Client: The target is a cupin domain-containing protein from Chloroflexota.

Target sequence: MVERQYEKYIIKGHTPPPPPPEDSPPRQSGFDERVERPELHMLMALTPRMIEGSNIVICQWVFAGEEPGVQGAHTHPYDELIGFAGTNPDDPHDLGGEAELWMGDEQYFIDNSFMVFVPKGLKHCPLIIRNIKRNIFHFDIQFTTGDFKETAA

Starting binder sequence: SDDDWIKEVEVEFLGMTFTKVVDLRNFGIEEDELDEDFSFEIDNSKLYAYDEDGDELPKPVSILFA

Backbone model:
Amino acid sequence: MVERQYEKYIIKGHTPPPPPPEDSPPRQSGFDERVERPELHMLMALTPRMIEGSNIVICQWVFAGEEPGVQGAHTHPYDELIGFAGTNPDDPHDLGGEAELWMGDEQYFIDNSFMVFVPKGLKHCPLIIRNIKRNIFHFDIQFTTGDFKETAA
Amino acid sequence: SDDDWIKEVEVEFLGMTFTKVVDLRNFGIEEDELDEDFSFEIDNSKLYAYDEDGDELPKPVSILFA
């Protein structure tokens, strides 16, 4: 079988979490079975631990239903790019919902597909996507070769 | 105040631990529980919380990364 030397660079999904360490306390679900909630789906993830020298890239589908968002204002010690693209075939710029986004102490409402660049140290969020009529593709790029870090602001 | 519920927590994701900011009220945590040890993990865009006995809290939170 011919080895495909670049397959390792092609990201098609995420790896399941490993089992907890044997000395971890046992956990009991408050539910016997986890219920899939269709508002968000983790599509693809890249971290620098997967590919040395890369950045953190998270891709999610945002489905119609609940109003997904980010709960609290925070900062990162690195730059970030937050993006949302709508799926309206008759208007490619239509987000298919309305984002409420806080940057510093300023509130923005956005109903087009958009990206926002967040310089390191800038307080941002809450973020809520409302009135979602069509699926929205979401991506988040954290410009670090290290781990995730959020600091409450 | 809201500051009492907005916390930096360590979260398990893809076998790694990292820091995330959460609002503990979204998990149904009461004010008199704010000093308890909770643990957190991410699974398929949901943040699951466990109390100090290891019992899963009933309201997992959908997580958008931003």

Consultant: Every structure and outcome here is a computed prediction, with nothing measured in a lab.

Client: Is the mutation Asn44Lys likely to make the binder stickier toward the target?

Consultant: No, likely less sticky. In the parent, our best design so far, this loop asparagine hydrogen-bonds to the backbone of target Met42. With lysine, the model cannot place the binder reliably. A long, charged side chain may be unable to reproduce that short-range bond.

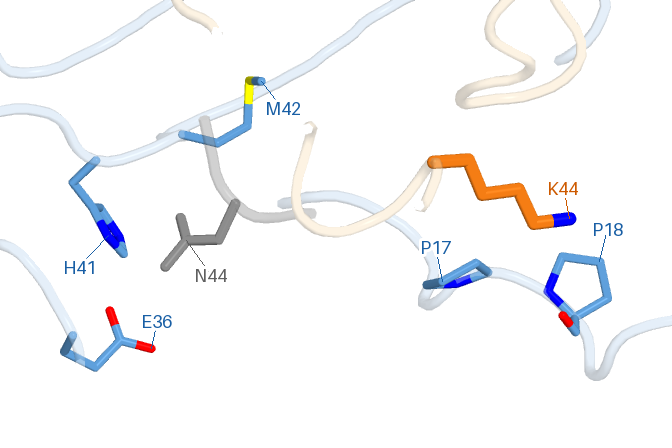
Asn44Lys overlaid on the parent's pose near target His41 and Met42, with the old side chain gray, the new one orange and target residues blue. Each close-up shows one of several predicted models, with close polar atoms joined by dashes; a bond that most other predictions lack is treated as absent in the text.

Client: Does Pro60His reduce the binder's affinity for the target?

Consultant: Yes, predicted affinity decreases. The loop proline only grazes target Arg37, and the histidine design has no dependable docked position. Proline's rigidity may help shape the binder's tail, which makes many of the contacts.

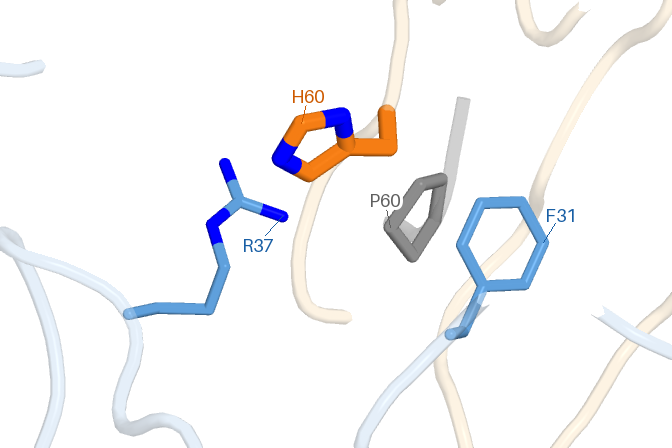
Pro60His near target Phe31 and Arg37.

Client: Explain how Tyr50Asp changes binding.

Consultant: It is predicted to erode binding. Tyr50, in the binder's fourth strand, has no consistent target contact, and the placement with aspartate is uncertain, so contacts don't explain the loss. Aspartate generally suits strands poorly and may weaken the fold.

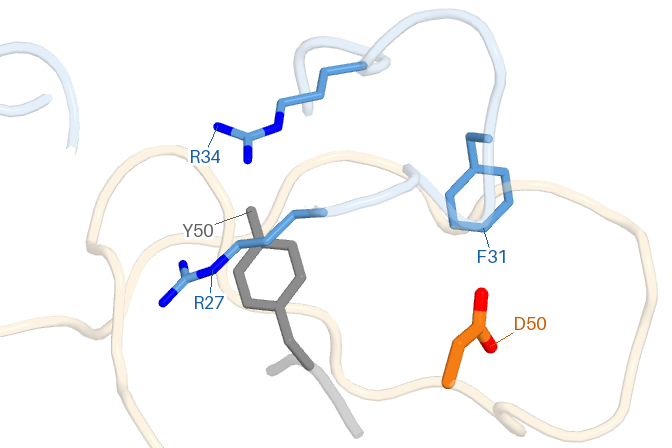
Tyr50Asp overlaid on the parent's pose near target Arg27, Phe31 and Arg34.

Client: What is the net effect when the parent takes Gly15Phe?

Consultant: A net loss in predicted binding. This loop glycine makes no lasting target contact, and the phenylalanine design finds no convincing fit. The turn leading into the binder's second strand may need glycine's backbone freedom.

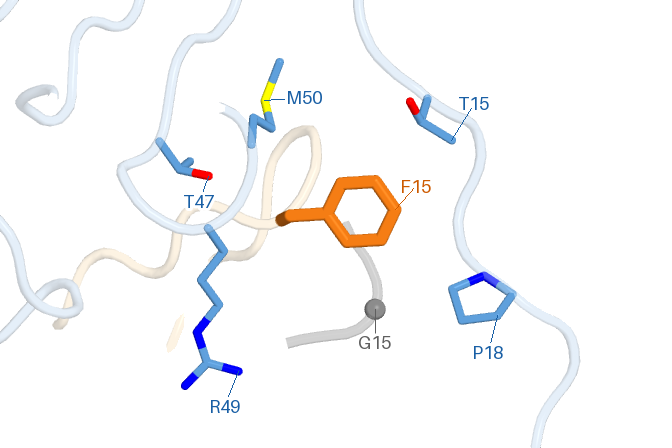
Gly15Phe overlaid on the parent's pose near target Thr47, Arg49 and Met50.

Client: Is Lys46Arg likely to make the binder stickier?

Consultant: Yes, likely much stickier, and this design becomes the parent. Both side chains form a salt bridge from the fourth strand to target Glu39, though arginine's broad guanidinium group may hold it better. The binder's second strand also gains contacts: Thr17 forms a backbone hydrogen bond with target Phe148, Phe18 rests against target Ile58, and Lys20 meets target Phe148. The gain may therefore reflect better seating overall.

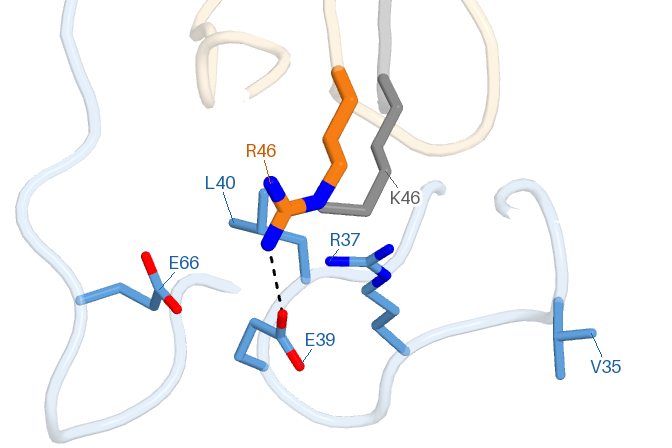
Lys46Arg near target Arg37, Glu39 and Leu40.

Client: Does Asp55Pro reduce affinity?

Consultant: Yes, predicted affinity drops sharply. The loop aspartate just brushes target Gln28, too little to explain the drop, and the proline design cannot be positioned with confidence. Proline may force an unsuitable shape on the loop.

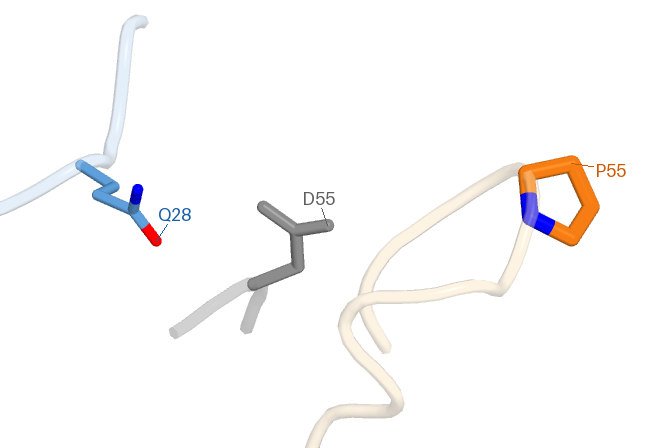
Asp55Pro overlaid on the parent's pose near target Gln28.

Client: Briefly, how does Tyr48Asp change binding?

Consultant: It severely erodes predicted binding. The tyrosine, in the fourth strand, lies against target Arg34, and with aspartate no trustworthy complex emerges. An acid might seem a natural partner for arginine, but the ring's broad surface, or its support of the binder's sheet, probably matters more.

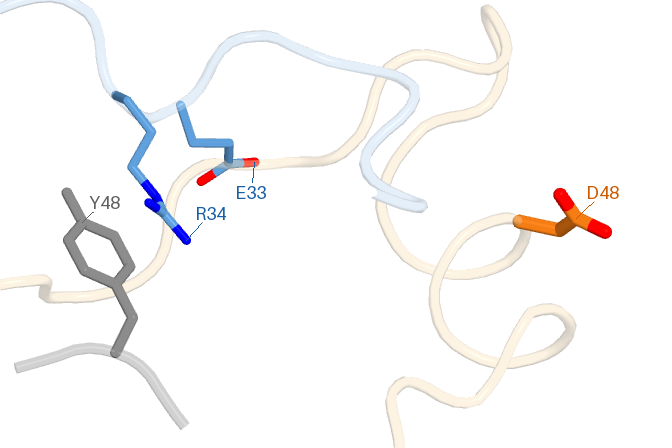
Tyr48Asp overlaid on the parent's pose near target Glu33 and Arg34.

Client: What is the net effect of Glu41Asn?

Consultant: A large net loss in predicted binding. The third-strand glutamate has only a glancing contact with target Arg34, and the asparagine design's placement is unreliable. Losing a negative charge near that arginine could contribute, but so light a contact leaves the size of the loss unexplained.

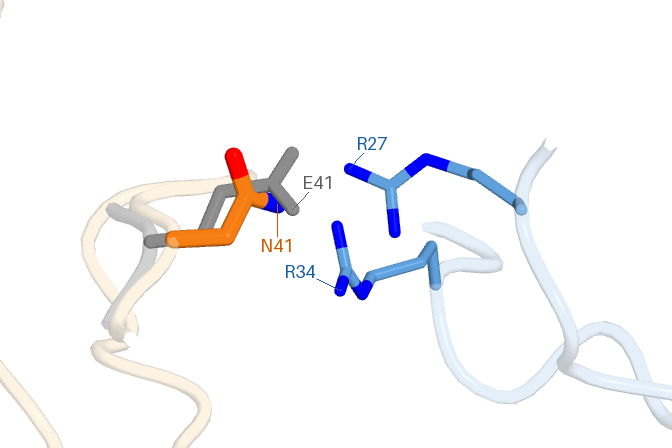
Glu41Asn overlaid on the parent's pose near target Arg27 and Arg34.

Client: Is Arg46Asp likely to make the binder stickier?

Consultant: No, likely far less sticky. Arginine pairs with target Glu39, while aspartate leaves the model without a credible arrangement. Reversing the charge presumably turns attraction into repulsion, consistent with both lysine and arginine forming a salt bridge here.

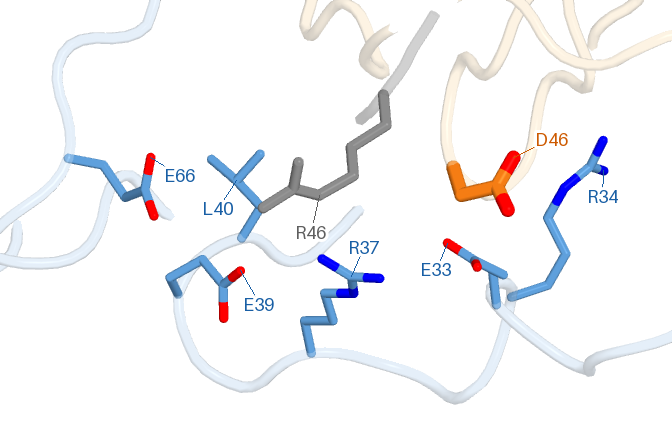
Arg46Asp overlaid on the parent's pose near target Glu33, Glu39 and Glu66.

Client: Does Met16Arg reduce affinity?

Consultant: Yes, affinity is predicted to fall steeply. This second-strand methionine nestles among target Thr47, Arg49, Ile56 and Asp147. Arginine keeps only the Arg49 contact, bringing two positive charges together. Some contacts appear elsewhere, but binder Thr17 loses its backbone bond to target Phe148, and binder Phe18 leaves target Ile58. The site seems to prefer an uncharged side chain that fills it.

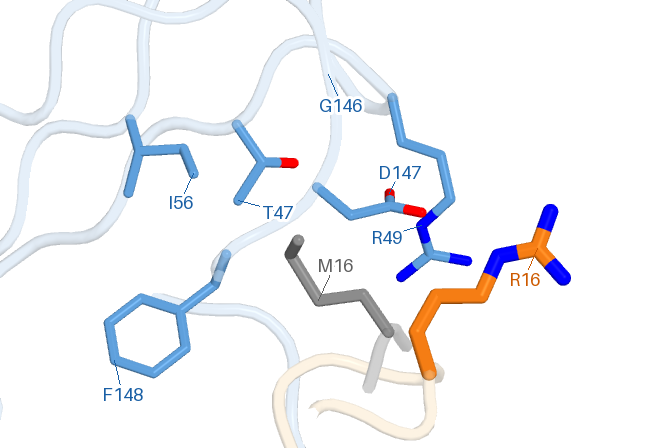
Met16Arg near target Thr47, Arg49, Ile56 and Asp147.

Client: What does Phe18Glu do to binding?

Consultant: It erodes predicted binding. The phenylalanine, also in the second strand, sits against target Ile58 and Phe148. Glutamate still touches Phe148 and hydrogen-bonds to its backbone, but gives up Ile58 and approaches the like charge of target Asp147. Binder Thr17 loses its backbone bond too. The new polar contact apparently cannot replace the hydrophobic fit.

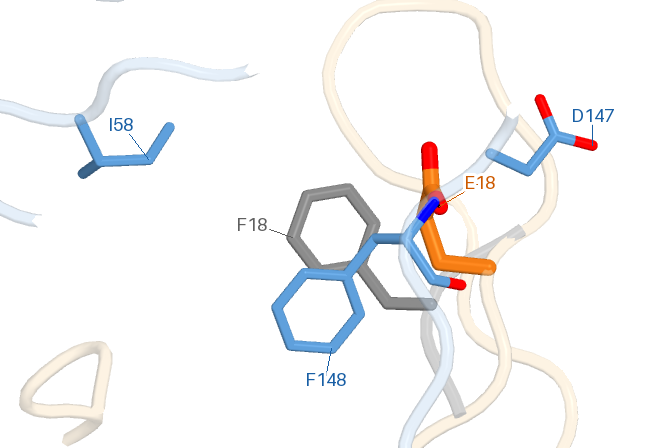
Phe18Glu near target Ile58, Asp147 and Phe148.

Client: What is the net effect of Tyr48Glu?

Consultant: A large net loss in modelled binding. Tyrosine's contact with target Arg34 disappears, and glutamate finds no stable partner. The binder shifts, losing the Thr17 backbone bond and Met16's contact with target Ile56. Both acids fare badly here, suggesting that extra reach cannot make up for the missing ring.

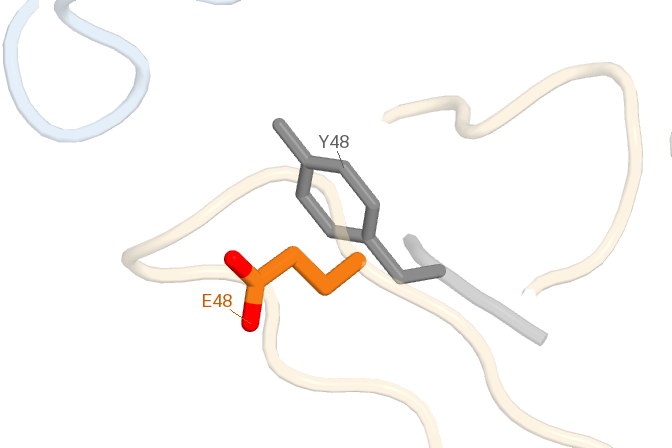
Tyr48Glu with the parent laid onto the new pose and no target residue close enough to draw.

Client: Is Ser45Ile likely to make the binder stickier?

Consultant: No, likely much less sticky. The loop serine touches target Leu40 and hydrogen-bonds to target Gln60. Isoleucine presses against target Met42 and Gln60 but has no hydroxyl for that bond. The binder moves, and its Thr17 and Phe18 lose their holds on target Phe148 and Ile58, respectively. This spot probably needs something small and polar.

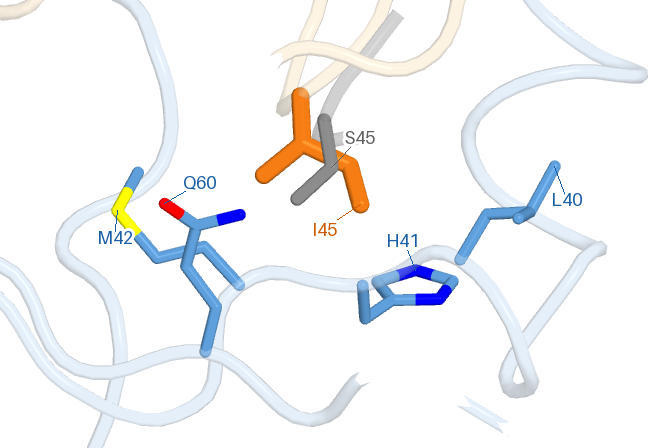
Ser45Ile near target Leu40, Met42 and Gln60.

Client: Does Lys20Met reduce affinity?

Consultant: No, predicted affinity increases, and this design becomes the parent, keeping Arg46. The second-strand lysine lies against target Phe148 and forms a salt bridge with target Glu150, whereas methionine only skims both. Binder Met16 gains target Pro48 and binder Val21 gains target Thr151, while Arg46's bridge to target Glu39 and the contacts with target Gln71 are lost. These trades don't clearly explain the gain, though the strand may settle better.

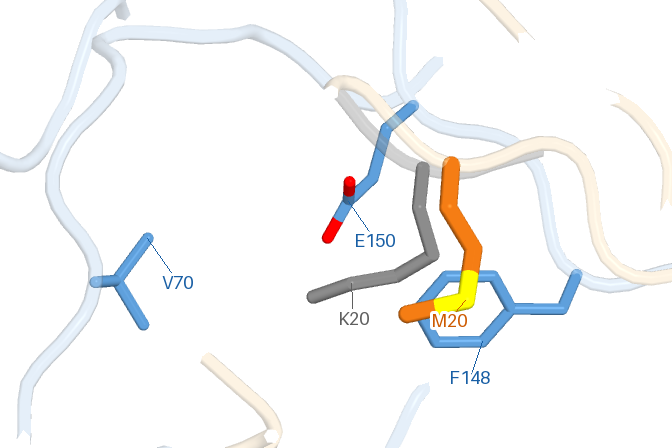
Lys20Met near target Val70, Phe148 and Glu150.

Client: Briefly, how does Asp43Glu change binding?

Consultant: It greatly erodes predicted binding. In this parent, the third-strand aspartate has no persistent target contact. The longer glutamate forms salt bridges with target Arg34 and Arg37, but the binder's second strand loses Met16's contact with target Pro48, Thr17's backbone bond and Phe18's contact with target Ile58. The new bridges may come at the expense of a more valuable fit.

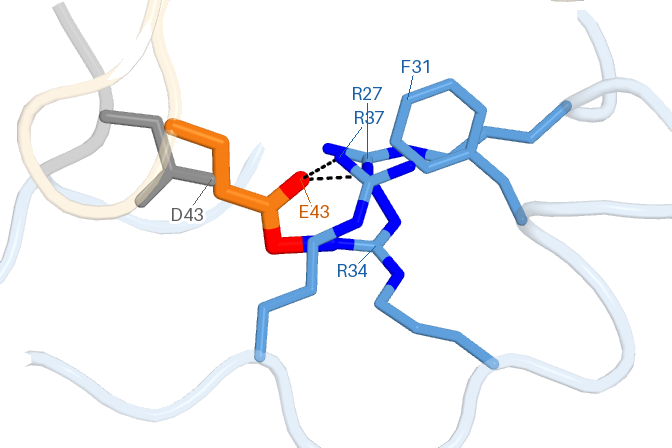
Asp43Glu near target Arg34 and Arg37.

Client: What is the net effect of Gly54Asn?

Consultant: Essentially none is predicted, so the parent stays. The loop glycine has no regular target partner. Asparagine hydrogen-bonds to the backbone at target Pro25, Pro26 and Gln28 and touches target Arg27, while binder Glu8 loses a contact with target Ala152 and Met16 loses target Pro48. Gains and losses may simply cancel.

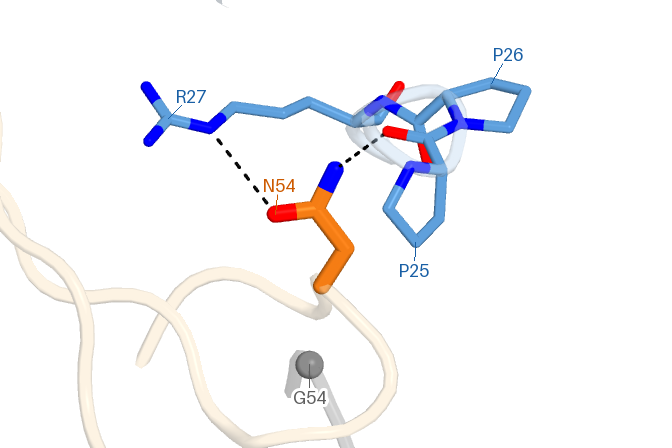
Gly54Asn near target Pro25, Pro26 and Arg27.

Client: Is Met16Gly likely to make the binder stickier?

Consultant: No, likely far less sticky. Methionine now touches target Thr47, Pro48, Arg49, Ile56 and Asp147. Glycine has no side chain to offer them, and the binder's position becomes uncertain. Together with the arginine result, this suggests the site needs uncharged bulk.

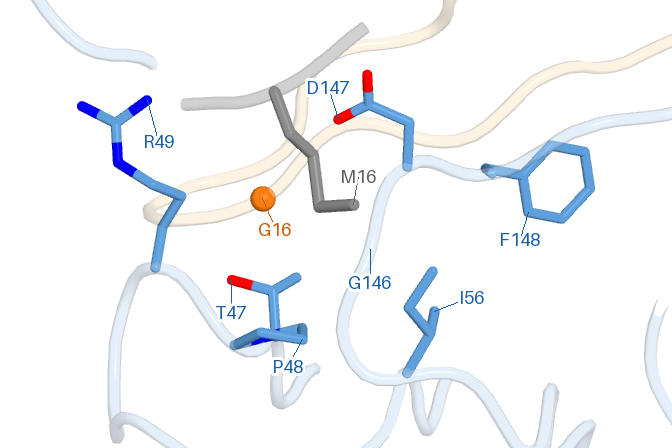
Met16Gly overlaid on the parent's pose near target Thr47, Pro48, Arg49 and Ile56.

Client: Does Glu36Gly reduce affinity?

Consultant: No, predicted affinity seems steady, and the mutation is not kept. Neither residue maintains a target contact from this binder loop. Little changes elsewhere: binder Phe65 gains a contact with target Gln60, while Glu8 and Met16 give up contacts with target Ala152 and Pro48.

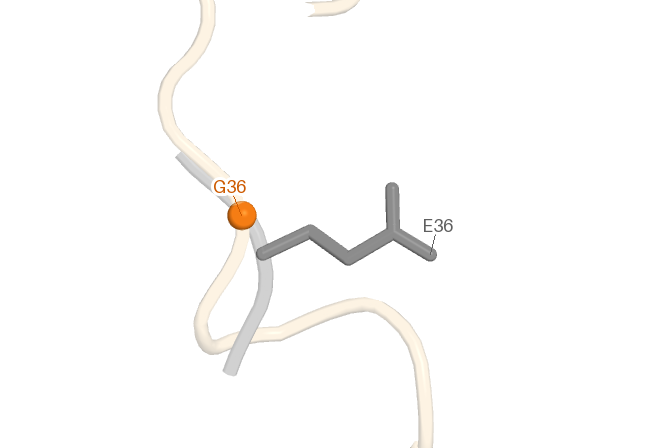
Glu36Gly, with no target residue close enough to draw.

Client: Which design is best overall?

Consultant: The one carrying Lys46Arg and Lys20Met. It has a confidently modelled interface and is predicted to bind far better than the start.

Its sequence is: SDDDWIKEVEVEFLGMTFTMVVDLRNFGIEEDELDEDFSFEIDNSRLYAYDEDGDELPKPVSILFA

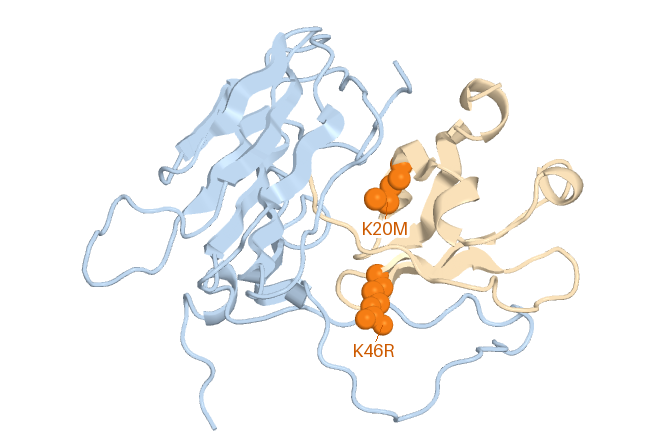
The whole final complex, with the target pale blue, the binder pale orange and the side chains that differ from the start as orange spheres.

Client: What does this target want from a binder?

Consultant: The predictions favor a second strand whose backbone pairs with target Phe148 and Glu150 through binder Thr17, Thr19 and Val21. That strand does best with uncharged bulk at Met16, a hydrophobic ring at Phe18 against target Ile58 and Phe148, and methionine over lysine at position 20.

They also favor short polar side chains at binder Asn44 and Ser45, bonding to target Met42 and Gln60. Position 46 prefers arginine, which ends up paired with target Glu36, and position 48 prefers tyrosine to either acid. The binder's tail adds hydrophobic contacts, Leu64 with target Leu40 and Phe84, and Phe65 with target Met42, Ile58 and Phe148, though no mutation tests them.

The predictions argue against charges at binder positions 16 and 18, an acid at 46, bulk at 45, and salt bridges gained at the second strand's expense. They also favor keeping binder Gly15, Glu41, Tyr50, Asp55 and Pro60, where the replacements tried all fare worse even though the originals have little target contact.